# A nanobody against the helix and strand of a DnaA N-terminal domain

The nanobody covers a helical face and a neighbouring beta strand, where hydrophobic side chains lie among arginines and acidic residues. This surface belongs to a DnaA N-terminal domain-containing protein from unclassified Acidobacteriota.

Target sequence: MPAAPLYAILNSEAGGAEPSNRAMTIWDQVLDALRPKMPAEDFRRWFGATAHASDSGDQITVWVPTESIRRHIVLHYGDAIDRALAALGRQNTLVRLIVGGGDEDDEEE

Starting nanobody: QVQLQESGGGLVQAGDSLRLSCAASGRSISRYLMGWFRQAPGKEREFVAASGYEDYISDSVKGRFTISRNNAKNTVYLQMNSLKPEDTAVYYCVAIEVSDDDDEDFIWLKFYWGQGTQVTVSS

Folding the sequences together gives this model.
Amino acid sequence: MPAAPLYAILNSEAGGAEPSNRAMTIWDQVLDALRPKMPAEDFRRWFGATAHASDSGDQITVWVPTESIRRHIVLHYGDAIDRALAALGRQNTLVRLIVGGGDEDDEEE
Amino acid sequence: QVQLQESGGGLVQAGDSLRLSCAASGRSISRYLMGWFRQAPGKEREFVAASGYEDYISDSVKGRFTISRNNAKNTVYLQMNSLKPEDTAVYYCVAIEVSDDDDEDFIWLKFYWGQGTQVTVSS
Repeated sequence: MPAAPLYAILNSEAGGAEPSNRAMTIWDQVLDALRPKMPAEDFRRWFGATAHASDSGDQITVWVPTESIRRHIVLHYGDAIDRALAALGRQNTLVRLIVGGGDEDDEEE
Repeated sequence: QVQLQESGGGLVQAGDSLRLSCAASGRSISRYLMGWFRQAPGKEREFVAASGYEDYISDSVKGRFTISRNNAKNTVYLQMNSLKPEDTAVYYCVAIEVSDDDDEDFIWLKFYWGQGTQVTVSS
């Protein structure tokens, strides 16, 4: 019976995925709350490349691909994200947006 | 806590200019990302402009609106040129407290809102 979770993990079907056998991250739940509030094109543009990184309870961390996208999310959607978290019972959780994780060259060698 | 008071709204004709002011008290505006949002009837509140290390202007008003600040007067301004009926909204000043300005981390701590000022643009 784990075929659906494996399929969902491998394909990451945005918006249409059946959540029946997969635990949704808090970021997935925030995104579900935001999606109906904007055109699908805007949602894809600003949130489509974001990814949940961690959830400590006090703070969630989300990967975003660029500084420009990070700034846009904070300015345009920070208030909406806070409201979504409050509706999910997470009103005391802070959101950390980290630029990178998306394969910019790491100069460590 | 920072407290914000907007002024300068009113009824104007399409094509006119208007300058909104936001006077802050309690804290220096130099500590915040200062900005403006607007809310038209029946719509979600939307970002208009912000001034921090650099200025950010929404695409919907780019080229027509500019933001500025005067730290000595603890005041931020929105200059609105070439106003259109679709600019009709309540305009809110906002102060956004953020935890970091130079790191890969970016956490916003709180949005502080003014009471709003009405701008009405008739055709």

Numbering runs sequentially along each chain and follows no antibody scheme. The helical face spans target E67 to R83, and the strand spans L94 to V99. All structures and outcomes here reflect a computer model's reading of the interface, and none is an experimental measurement.

Mutations are always in the nanobody. Each mutant is made from and compared with the baseline, the best design so far, and its mutations are carried forward only if it replaces that baseline.

## CDR2 and CDR3 at the starting interface

Y56R, in CDR2, is predicted to diminish binding. The tyrosine hydrogen-bonds to target R71 and rests against R71 and L75, whereas the mutant has no reliable docked position. Placing one arginine beside another may be unfavorable, as may losing the ring.

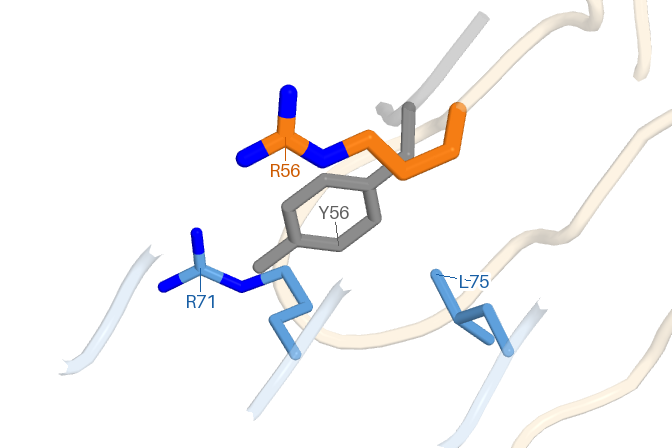
Y56R beside target R71 and L75, with the old side chain in gray, the new one in orange and target residues in blue. Throughout, dashed lines are the polar contacts of just the one model drawn; the text follows the consensus of the predictions, so the two can differ.

Together, the CDR3 mutations E104T and F111N are predicted to diminish binding sharply. In the baseline, the backbone of E104 hydrogen-bonds to target R70, and F111 lies over target G78 and D79. The model cannot place the mutant with confidence. A small polar asparagine would cover the helix poorly, but the two effects cannot be separated.

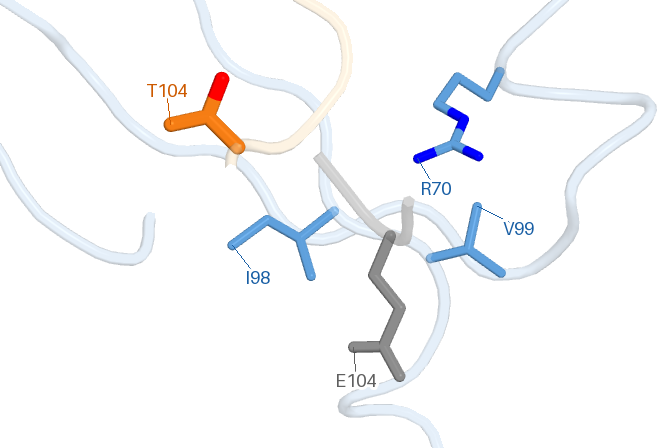
E104T laid onto the baseline pose, near target R70, I98 and V99.

Y56I is also predicted to diminish binding, and the pose is again uncertain. Isoleucine is hydrophobic and uncharged, so repulsion cannot explain both results at this position. More likely, target R71 and L75 favor tyrosine's combination of a flat ring and a hydrogen-bonding group.

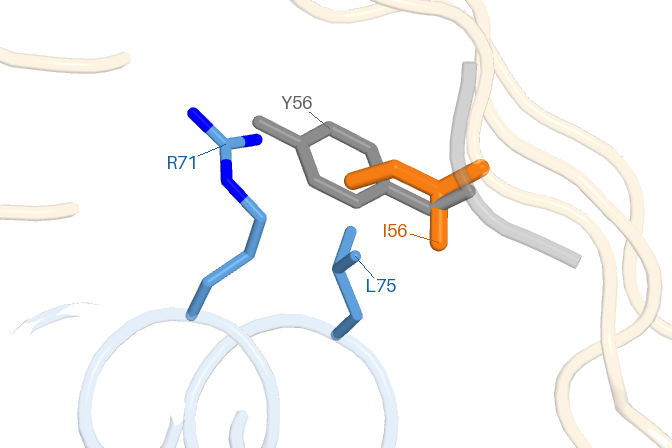
Y56I with target R71 and L75.

E104R leaves predicted binding essentially unchanged, and is not kept. The backbone hydrogen bond to target R70 survives, a main-chain bond to target V99 appears, and nanobody D105 gains contact with target I98. Position 104 works through its backbone here, which probably explains why it tolerates a charge reversal.

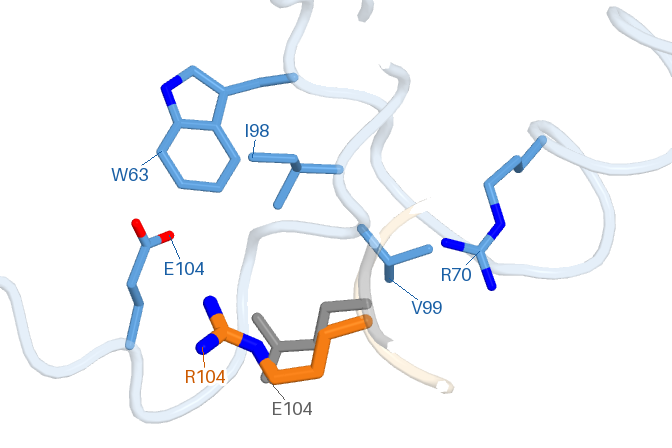
E104R with target W63, R70, I98, V99 and the target's own E104.

## CDR3 along the target strand

D105N with F106I makes little difference to predicted binding, so the baseline stays. Position 105 trades its salt bridge with target R96 for backbone hydrogen bonds to R70 and V99. Position 106 leaves target R70 and V74, gives up its main-chain bond with L97, and settles on R96 and I98. The loop appears to slide by one residue with no net benefit.

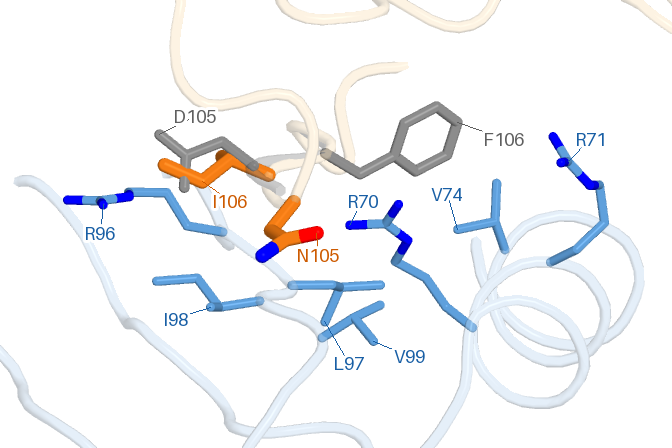
D105N and F106I with target R70, R71, V74 and R96 to V99.

A steep drop in binding is predicted for F106K. The phenylalanine sits against target R70 and V74, and with lysine no dependable pose emerges. A flexible positive side chain is probably a poor match for a hydrophobic spot flanked by arginines.

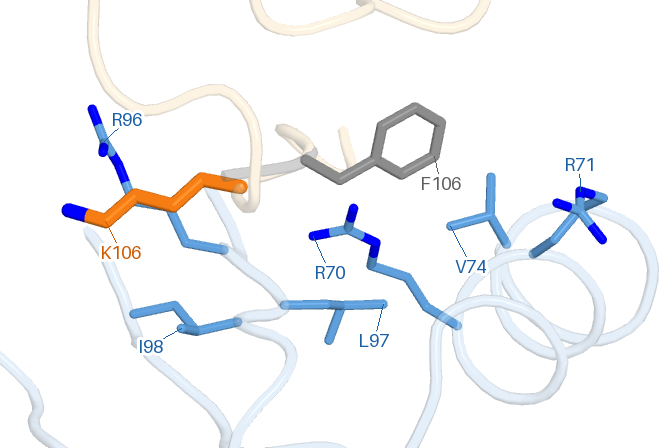
F106K with target R70, R71, V74 and R96 to I98.

The triple mutant E104D, F106D, F111N is predicted to diminish binding greatly. It has no convincing docked arrangement. The rings that cover target V74 and G78 both give way to short polar groups, a plausible cause, though no single mutation can be blamed.

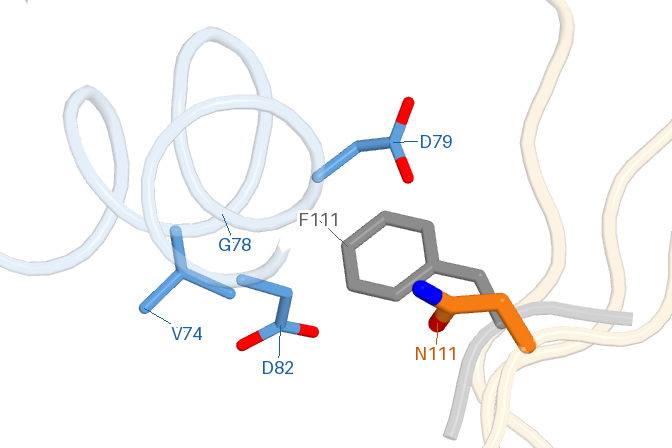
F111N laid onto the baseline pose, near target V74, G78, D79 and D82.

Combining S30G in CDR1 with I107Y and W108R is predicted to diminish binding severely, leaving the pose unresolved. S30 has no lasting target contact, and I107 leans on target R96. W108 fills the hollow between helix and strand, lined by target V74, G78, I81, V95 and L97, and hydrogen-bonds to D82. A charge in place of that tryptophan is the likeliest problem, but it is not tested alone.

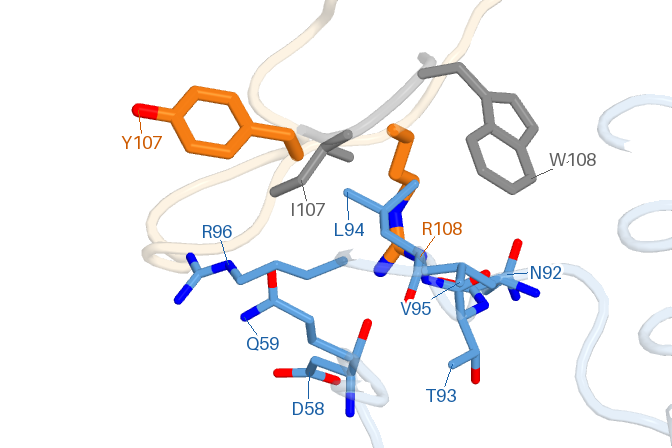
W108R and I107Y laid onto the baseline pose, near target D58, Q59 and N92 to R96.

F106Y is predicted to boost binding greatly, and becomes the baseline. The ring moves from target R70 and V74 onto R96 and I98, and the loop shifts with it. Nanobody I107 now covers R70 and V74 and pairs its backbone with target L97. W108 moves onto target Q59 and L94 to R96, while L109 enters the hollow and pairs with V95.

Tyrosine may suit the new site because it offers arginine a flat face and has a tip that tolerates water. The D105N, F106I mutant reaches the same site without a gain, so the move alone seems insufficient.

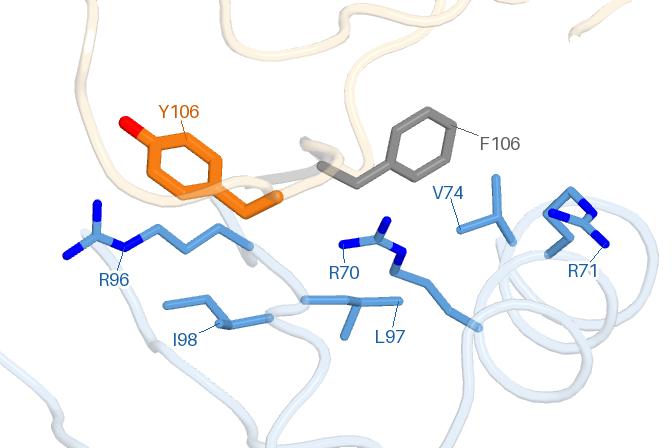
F106Y with target R70, R71, V74 and R96 to I98.

## The groove between helix and strand

For A50G, Y106D and L109V together, the prediction is much diminished binding. The mutant cannot be docked confidently. Each mutation trims a contacting side chain: A50 in CDR2 on target L75, Y106 on R96 and I98, and L109 on V74, I81 and V95. The combined loss of packing may be responsible.

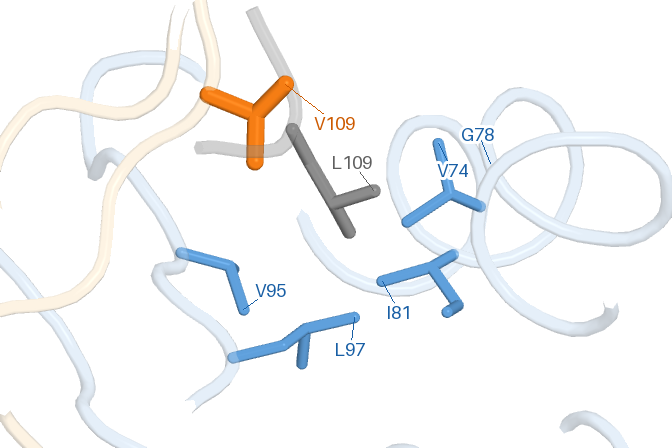
L109V laid onto the baseline pose, near target V74, G78, I81, V95 and L97.

I107T with W108Y is predicted to diminish binding substantially. T107 keeps the main-chain bond with target L97 but loses isoleucine's packing against R70 and V74. Y108 still touches target L94 and R96 but no longer reaches Q59 or V95. The loop stays on the strand, apparently with less surface buried.

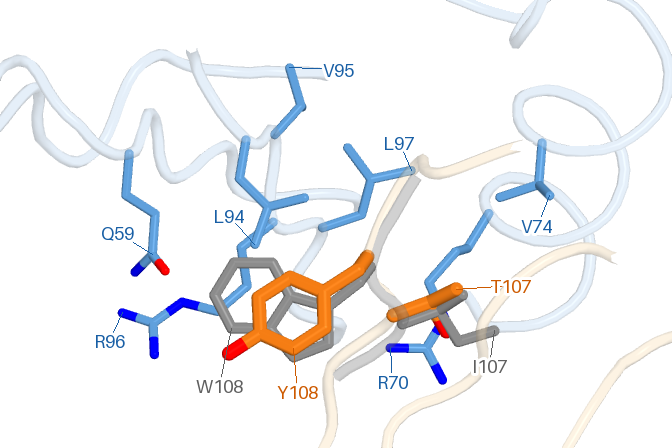
W108Y and I107T with target Q59, R70, V74 and L94 to L97.

A large loss of binding is also predicted for D105E, L109R and K110Y, which yield no trustworthy pose. In the baseline, D105 forms a salt bridge with target R70 while lying near the like-charged E67, and K110 only grazes target L94. L109R puts a charge where leucine meets target V74, I81 and V95, making it the main suspect, though it is not isolated.

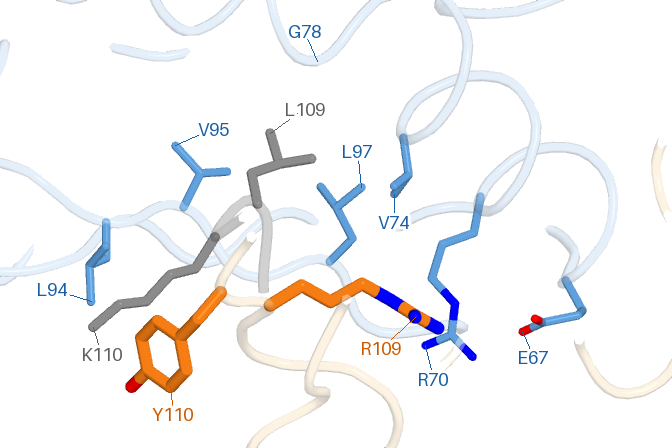
L109R and K110Y laid onto the baseline pose, near target E67, R70, V74, G78, L94, V95 and L97.

I107T and W108Y, this time with F111Y, are predicted to boost binding, and all three enter the baseline. Where F111 only rests on target V74, Y111 hydrogen-bonds to its backbone and lies over G78. T107 touches V74 and keeps the bond with L97, Y108 sits on L94 and R96, and nanobody A50 loses contact with target L75.

F111Y is the only difference from the I107T, W108Y mutant, so it accounts for the reversal. Its hydroxyl probably fastens this end of the loop to the helix.

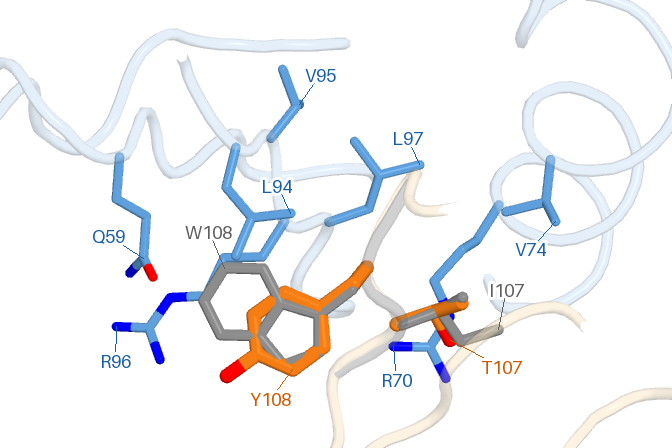
I107T and W108Y with target Q59, R70, V74 and L94 to L97.

Predicted binding holds steady with T107L, which is not carried forward. Leucine adds packing against target R70 and retains the contacts with V74 and L97. With Y111 present, the shared main-chain bond may matter more than the choice between these side chains.

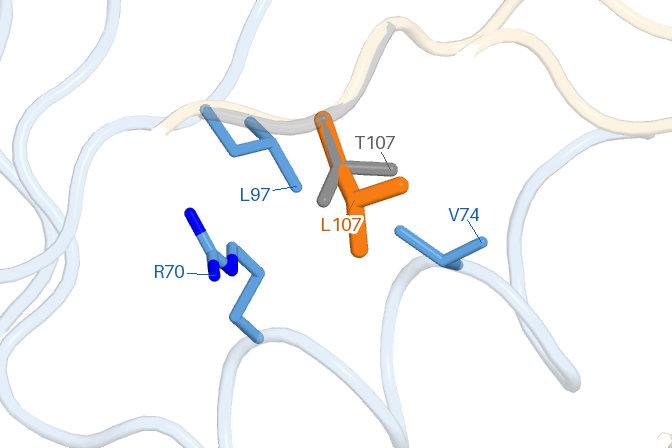
T107L with target R70, V74 and L97.

## The helical face and the flanking strand

Pairing Y108L with Y111E is predicted to diminish binding heavily, and no clear pose remains. The mutant removes one ring from target L94 and R96 and another from G78. Glutamate also cannot donate a hydrogen bond to the V74 backbone as tyrosine can. Either mutation could contribute.

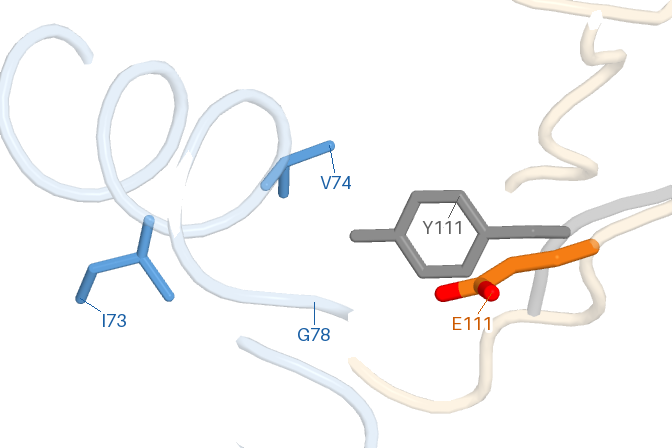
Y111E laid onto the baseline pose, near target I73, V74 and G78.

Y53G in CDR2 and V98D in CDR3 are together predicted to boost binding, and this mutant becomes the baseline. Position 53 has no steady target contact before or after. V98 has none either, but D98 forms a salt bridge with target R71. Nanobody L33 also gains packing on R71, and nanobody E104 pairs with target R96. The added charge pairing is a natural explanation, although Y53G may contribute indirectly.

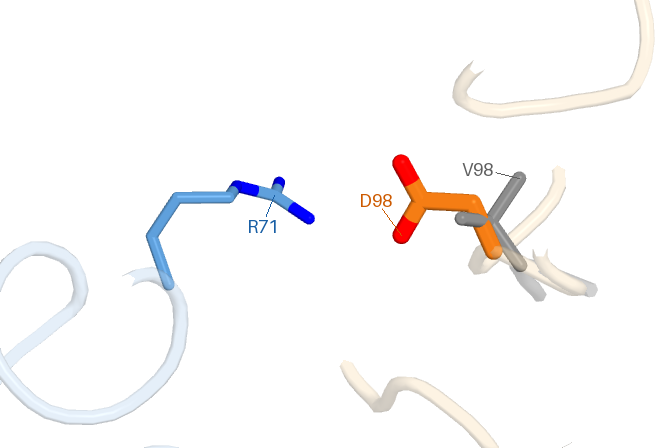
V98D with target R71.

With Y106G and Y111F, predicted binding is far lower. G106 scarcely reaches target R96 and loses I98, while F111 stays over G78 without the hydrogen bond to V74. The salt bridge from nanobody E104 to target R96 disappears, as does the packing of nanobody F37 on target L75. New contacts, including nanobody L33 on L75 and E44 with target K37, do not compensate. Both ends of the segment seem to loosen.

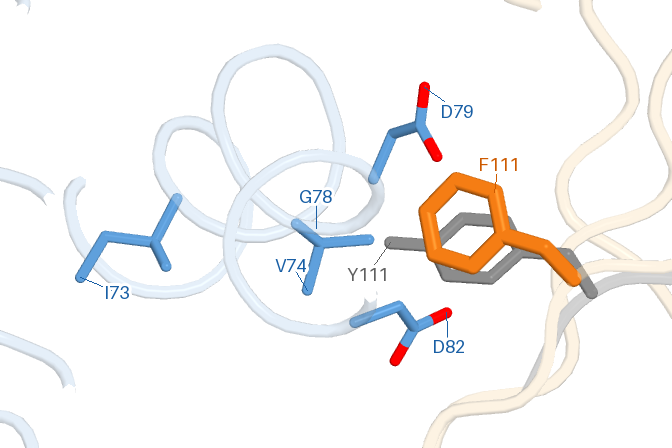
Y111F with target I73, V74, G78, D79 and D82.

Y106I, Y108W and Y111K are jointly predicted to diminish binding by a wide margin, with no well-defined pose. Tryptophan at 108 has been accommodated before, so suspicion falls on the loss of Y106 from target R96 and I98 and of Y111 from V74 and G78. This mutant cannot distinguish between them.

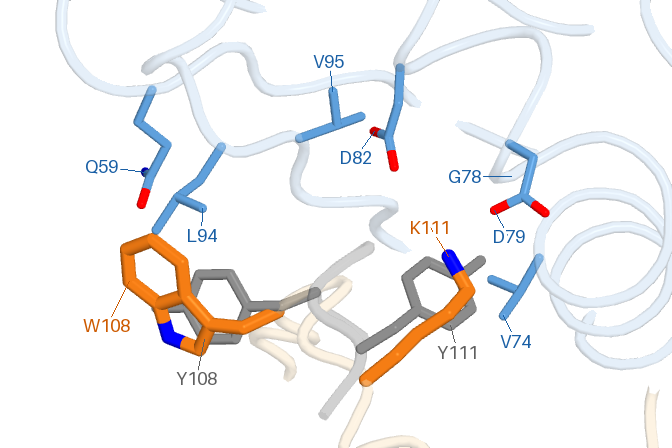
Y108W and Y111K with target Q59, V74, G78, D79, D82, L94 and V95.

## The complete interface

The best design carries Y53G, V98D, F106Y, I107T, W108Y and F111Y. It is predicted to bind far better than the starting nanobody, and its interface is modelled with confidence.

Final nanobody: QVQLQESGGGLVQAGDSLRLSCAASGRSISRYLMGWFRQAPGKEREFVAASGGEDYISDSVKGRFTISRNNAKNTVYLQMNSLKPEDTAVYYCVAIEDSDDDDEDYTYLKYYWGQGTQVTVSS

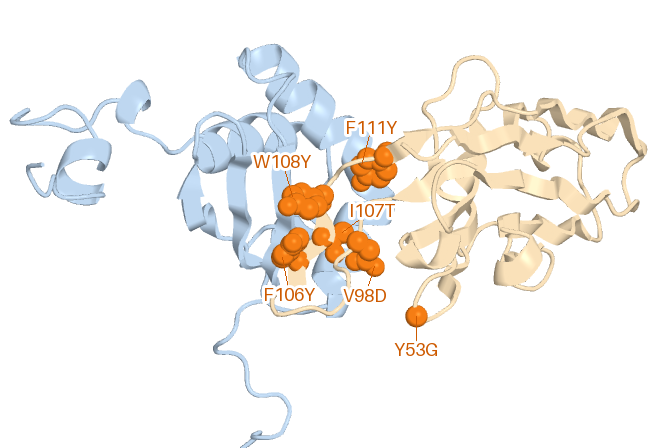
The whole final complex, with the target in pale blue, the nanobody in pale orange and side chains that differ from the start as orange spheres.

The predictions favor a CDR3 that runs along the target strand, with nanobody positions 107 and 109 forming main-chain bonds to target L97 and V95. The best-supported side chains are tyrosines: Y106 on target R96 and I98, Y111 bonded to the V74 backbone, and Y56 against R71 and L75. Leucine at 109 fills the hydrophobic groove, and an aromatic residue at 108 covers target L94 and R96. Position 107 accepts threonine or leucine when Y111 is present.

Around this core, the modelled interface pairs opposite charges. Nanobody D98, E104 and D105 meet target R71, R96 and R70 respectively, and framework E44 and R45 meet target R83 and D79. Framework F37 and F47 cover target L75.

The predictions argue against replacing Y56 with arginine or isoleucine, or putting lysine at 106. On the weaker evidence of combined mutations, they also disfavor charge in the groove and small or charged residues in place of the rings at 106 and 111.